Engineer: The target is an Sm domain-containing protein from seed plants: MSGRKETVLDLAKFVDKGVQVKLTGGRQVTGTLKGYDQLLNLVLDEAVEFLRDADDPLKTTDQTRRLGLIMT

The starting nanobody is: QVQLVESGGGLVQPGGSLRLSCAASGRGSSLSSFKALAWFRQAPGQGLEAVATIFVPVGLLYYADSVKGRFTISRDNSKNTLYLQMNSLRAEDTAVYYCAASSRGSEEYDYWGQGTLVTVSS

Predicted complex (target, then binder):
Amino acid sequence: MSGRKETVLDLAKFVDKGVQVKLTGGRQVTGTLKGYDQLLNLVLDEAVEFLRDADDPLKTTDQTRRLGLIMT
Amino acid sequence: QVQLVESGGGLVQPGGSLRLSCAASGRGSSLSSFKALAWFRQAPGQGLEAVATIFVPVGLLYYADSVKGRFTISRDNSKNTLYLQMNSLRAEDTAVYYCAASSRGSEEYDYWGQGTLVTVSS
Repeated sequence: MSGRKETVLDLAKFVDKGVQVKLTGGRQVTGTLKGYDQLLNLVLDEAVEFLRDADDPLKTTDQTRRLGLIMT
Repeated sequence: QVQLVESGGGLVQPGGSLRLSCAASGRGSSLSSFKALAWFRQAPGQGLEAVATIFVPVGLLYYADSVKGRFTISRDNSKNTLYLQMNSLRAEDTAVYYCAASSRGSEEYDYWGQGTLVTVSS
């Protein structure tokens, strides 16, 4: 055993902070965390999606789309 | 028993890049089965610092302020491997880097790798 004791950060500490979320299917979104439930569904405000490359949908670009208030 | 093995550390110049890998193996080691996956680092004479975390399954990413915009945590479930892409490296990034995983139902990181040394020096 390594003897290390490090606690996993509680999601409550991220409320009202900017977060980055990588969704199923490779979509990447940033926003302000406004809430979450026990199933880890998130409410993000001022959400922005980073768009994927038109020629390679597995490649994320610097182009963005504003999403506003979303639930993931 | 879950085992984590880091690789990719080494000597790099300031401004350079490195990619660390953390391969998971053993029974119950699928990366999607953990609650959280993280990279920690420990500089000489310092305590452990959480560098980057991915919370599973939600996909929420955490980065320490000192590395935001320079480091990227990711995973490849088909290779059962966690990654840390480190760009724009600085001398203060010199440390032993550890990957860690937390089981569901645990509030602590249960599994740790042996560490891989990253030295950033001109």

How does it sit?

Analyst: Every structure and binding outcome here is a computed prediction, not a measurement. Numbering is sequential along each chain, with no antibody scheme. In CDR2, F55, V58, L60 and Y62 cover a hydrophobic target patch including L9, L11, F14, V19, L40 and L42, while G59 and L61 form backbone hydrogen bonds with target strand residues K22 and Q20. In CDR3, E107 and Y109 pair likewise with target loop residues V8 and E6. Framework residues F40, L48, Y98 and W112 gather around target R4 and E6. This is our first reference.

Engineer: Tighter or looser binding after F55Y?

Analyst: Looser, by prediction. F55 touches target V8, L9, L11 and F14. Burying a hydroxyl there may be costly, but the design has no reliable pose to confirm that.

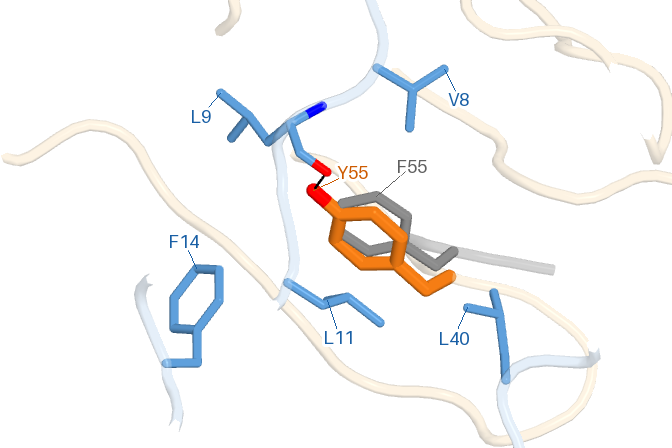
F55Y near target V8, L9, L11 and F14, with the old side chain gray, the new one orange and target residues blue. The close-ups each come from a single predicted structure, whose polar contacts are dashed; the description keeps to bonds found in a majority of the models.

Engineer: If we make E108S in CDR3, do we lose affinity?

Analyst: Yes, predicted affinity falls sharply. E108 only grazes target K5 through V8, and the serine design cannot be placed confidently, so contacts don't explain the loss.

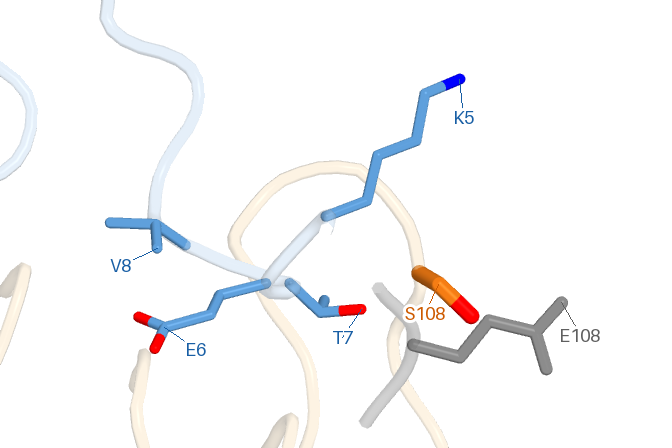
E108S beside target K5, E6, T7 and V8.

Engineer: Tell me whether V58W gains or loses affinity.

Analyst: It is predicted to lose a great deal. V58 rests against target L40 and L42. The much larger indole may not fit this arrangement, though its position is uncertain.

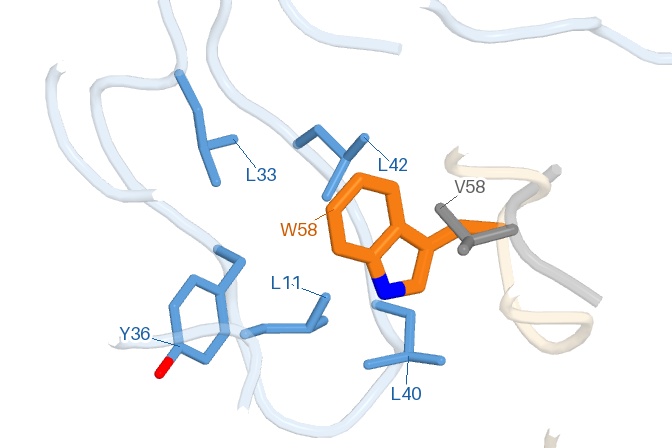
V58W laid onto the reference pose, near target L11, L40 and L42.

Engineer: Tighter or looser after V58I+R104P+G105L+E108S?

Analyst: Much looser, as modelled, with no dependable pose. Isoleucine enlarges the side chain facing target L40 and L42. R104 and G105 make no lasting contact, but replacing them could reshape CDR3. E108S is already harmful alone, though the blame can't be divided.

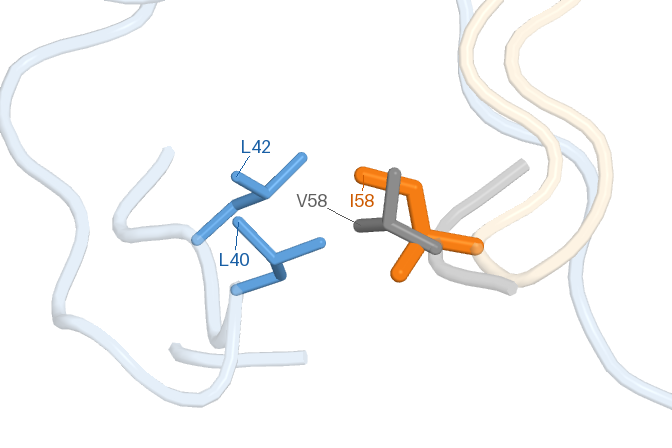
V58I beside target L40 and L42.

Engineer: If we make A36R in CDR1, do we lose affinity?

Analyst: Yes, a steep fall is predicted. The small alanine lies against target V8, where a long, charged arginine probably fits poorly. No clear binding mode emerges.

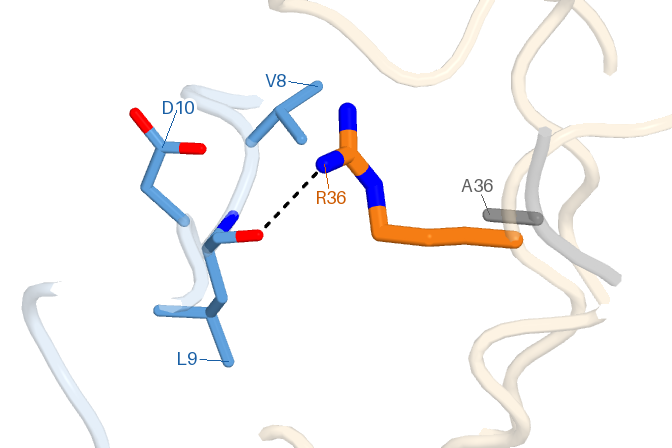
A36R near target V8, L9 and D10.

Engineer: Does L60F gain or lose affinity?

Analyst: It loses heavily in the prediction. L60 nestles against target L11 and V19. A rigid ring may crowd that spot, although the new pose is unresolved.

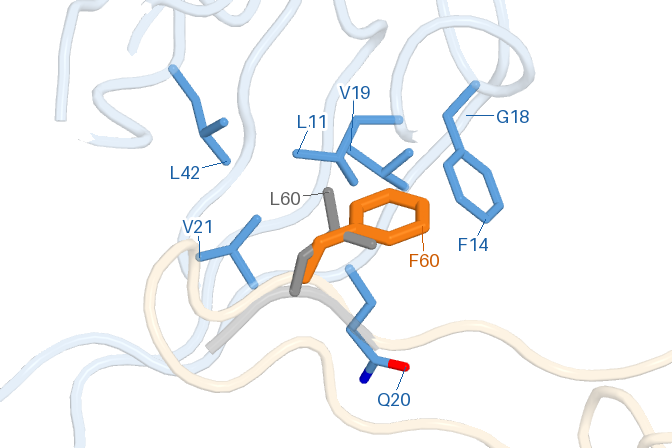
L60F laid onto the reference pose, near target L11, F14 and V19.

Engineer: Tighter or looser after A36W+L60W+L61N+E108Y?

Analyst: Far looser is the prediction. Tryptophans replace the residues touching target V8, L11 and V19, so excess bulk is plausible. With four replacements and no trustworthy pose, the cause stays open.

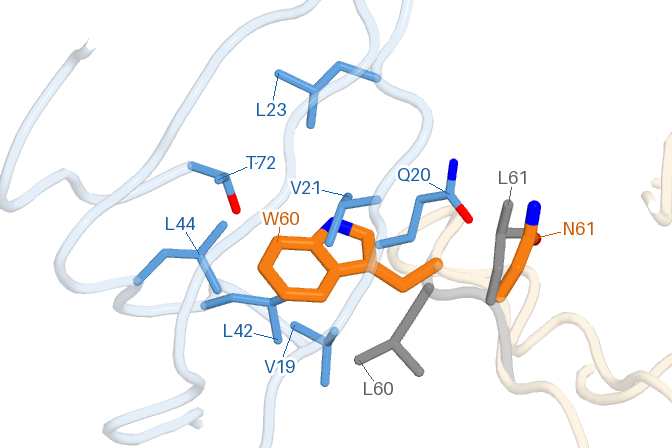
L60W+L61N laid onto the reference pose, near target V19, Q20 and L42.

Engineer: If we make L61N alone, do we lose affinity?

Analyst: Yes, computed affinity falls. L61 lies against target Q20 as well as pairing with its backbone. Asparagine is polar and less suited to strands, which may weaken both interactions, but its placement is uncertain.

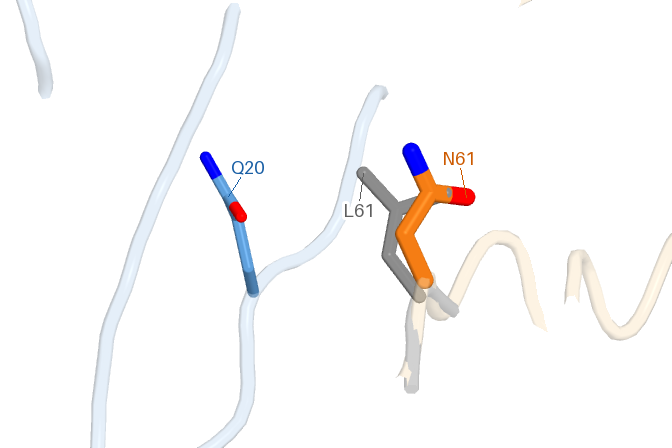
L61N laid onto the reference pose, beside target Q20.

Engineer: Tell me whether Y62I gains or loses affinity.

Analyst: It gains greatly in predicted affinity. Isoleucine keeps tyrosine's contacts with target L9 and F14. Nearby, binder T53 reaches target L9, F55 trades target F14 for L40, and L60 adds target L42. A smaller, nonpolar side chain may let CDR2 settle more closely. This design becomes the reference.

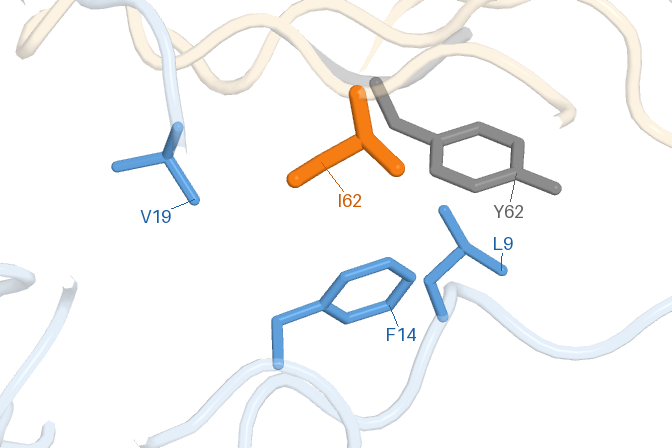
Y62I beside target L9, F14 and V19.

Engineer: From there, tighter or looser after V58I+I62Y+S106A+E108S?

Analyst: Much looser, by prediction, with no convincing pose. This undoes the helpful isoleucine, a likely contributor. It also alters V58, against target L40 and L42, and E108, now against target T7. S106 in CDR3 has no stable contact to lose.

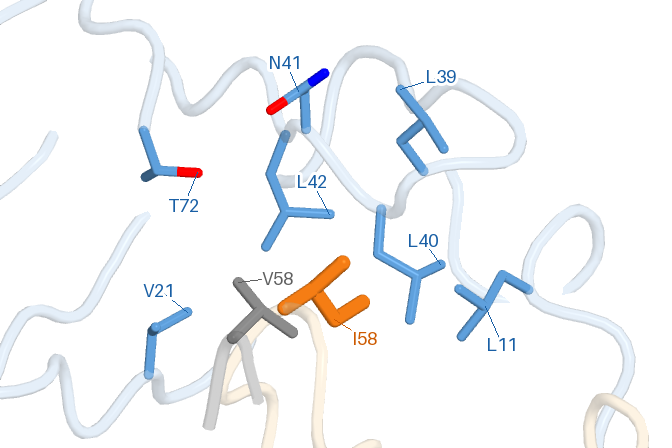
V58I laid onto the reference pose, near target L40, N41 and L42.

Engineer: If we make L61Y+I62V+S102T+E108Q, do we lose affinity?

Analyst: Yes, modelled affinity drops sharply. Y61 keeps its backbone bond and adds target K22, but V62 trades target L9 for V19, and CDR3's T102 and Q108 hold no steady contacts. Binder F55, L60 and Y109 lose target L40, L11 and T7, respectively. These scattered losses probably outweigh the additions.

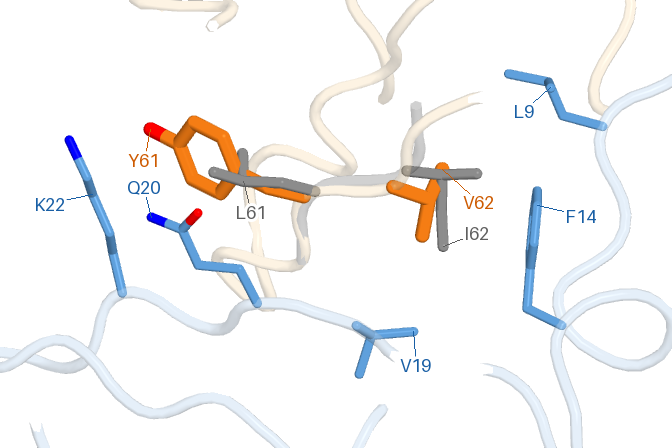
L61Y+I62V near target L9, F14, V19, Q20 and K22.

Engineer: Does G59S+L60I+I62V+E108R gain or lose affinity?

Analyst: A large loss is expected. Three replacements alter CDR2 where it bonds to target K22 and covers the hydrophobic patch, and the fourth reverses a charge beside target T7. The pose is unreliable, and none can be singled out.

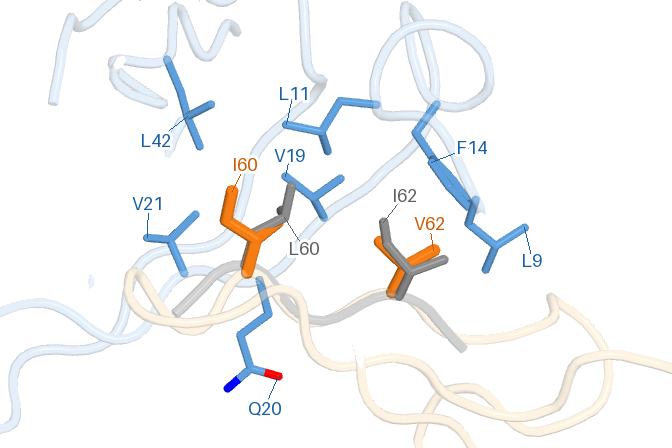
L60I+I62V near target L9, L11, F14 and V19.

Engineer: Tighter or looser after V58W, now with I62 present?

Analyst: Looser, as computed. W58 keeps target L40 and L42, adds L11 and hydrogen-bonds to the D37 backbone. Binder K35 and F55 gain target V8 and L9, respectively. However, the three contacts that accompany Y62I disappear, perhaps the price of accommodating the indole.

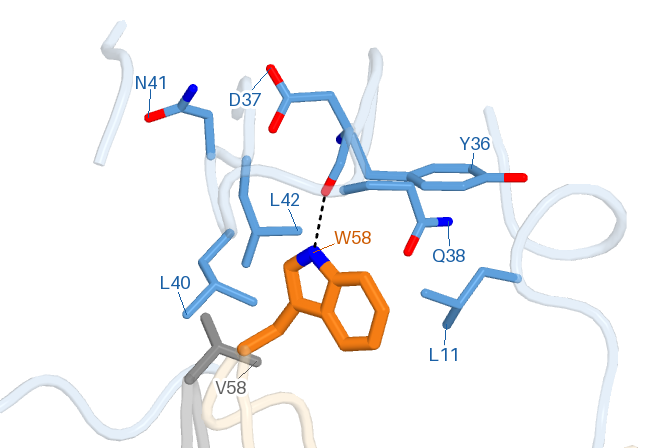
V58W near target L11, D37, L40 and L42.

Engineer: If we make F55Y on this reference, do we lose affinity?

Analyst: Yes, predicted affinity falls. Y55 hydrogen-bonds to the backbone of target L9 and packs against that residue, but leaves target L40, while binder T53 loses target L9. The new bond apparently doesn't repay the lost packing.

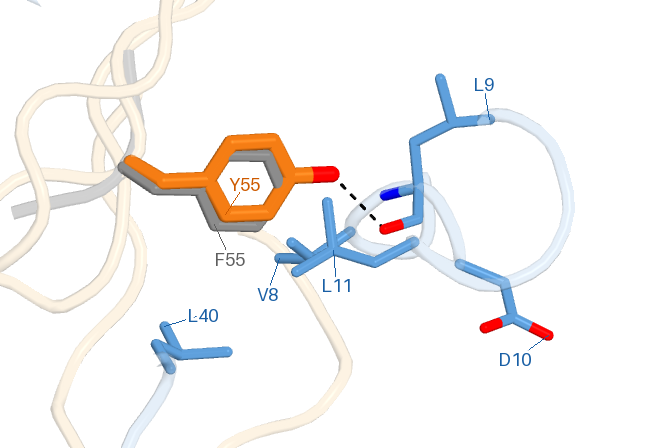
F55Y near target V8, L9, L11 and L40.

Engineer: Tell me whether F55Y+V58W+G59N+E108S gains or loses affinity.

Analyst: It gains predicted affinity and becomes the reference. Y55, W58 and N59 add hydrogen bonds to the target backbone at L9, D37 and K22, while S108 only brushes the target loop. Binder K35 and P57 gain target V8 and L40, I62 shifts from target L9 to V19, and T53 and L60 lose target L9 and L11. F55Y and V58W each hurt alone, so the replacements may cooperate, but no design isolates G59N.

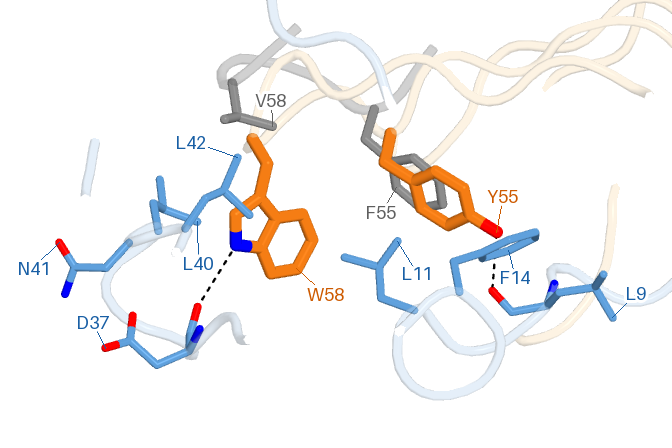
F55Y+V58W near target L9, L11, D37 and L40.

Engineer: Tighter or looser after S33D+Y55F+W58V+I62Y?

Analyst: Far looser in the prediction, with no settled pose. The reversions remove the groups bonding to target L9 and D37 and restore the bulkier Y62. S33 in CDR1 has no persistent contact, though an effect from the added charge can't be excluded.

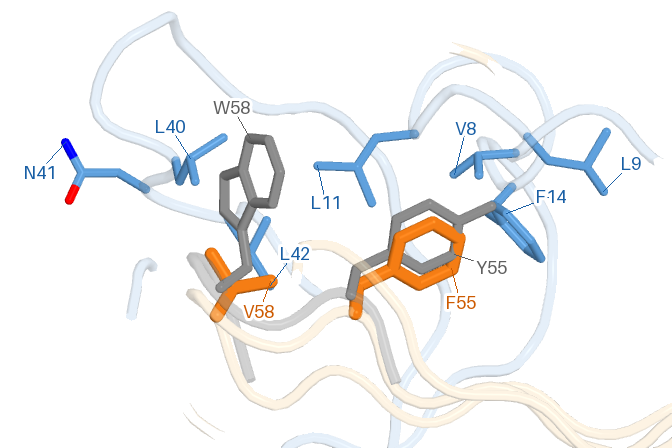
Y55F+W58V near target V8, L9, L11, L40 and L42.

Engineer: Which design is best overall?

Analyst: F55Y+V58W+G59N+Y62I+E108S, predicted to bind far better than the start, with moderate confidence in its interface. Its sequence is: QVQLVESGGGLVQPGGSLRLSCAASGRGSSLSSFKALAWFRQAPGQGLEAVATIYVPWNLLIYADSVKGRFTISRDNSKNTLYLQMNSLRAEDTAVYYCAASSRGSESYDYWGQGTLVTVSS

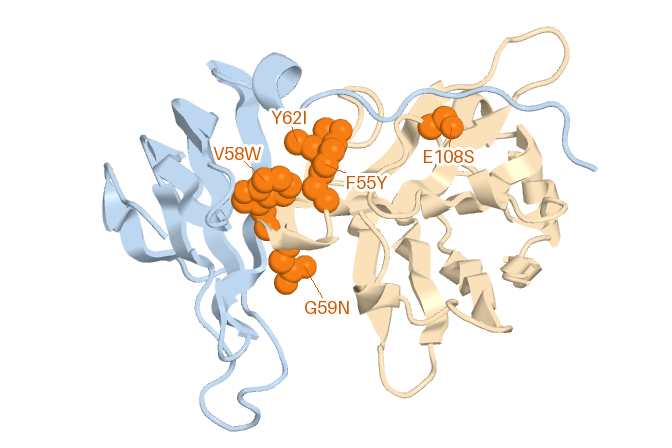
The final complex, with the target pale blue, the binder pale orange and side chains that differ from the start as orange spheres.

Engineer: What does this target want from a binder?

Analyst: The predictions favor a CDR2 that covers the hydrophobic patch with well-sized side chains: leucines at binder positions 60 and 61 and, most clearly, isoleucine over tyrosine at 62. Y55, W58 and N59 offer hydrogen bonds to the target backbone, but are supported only as a set, alongside S108. Backbone pairing through binder positions 59, 61, 107 and 109 persists from start to final design, as does the largely aromatic framework surface around target R4 and E6.

They disfavor arginine at binder position 36, phenylalanine at 60, asparagine at 61, and F55Y, V58W or E108S made singly. An extra hydrogen bond appears to help only when the surrounding loop can accommodate it.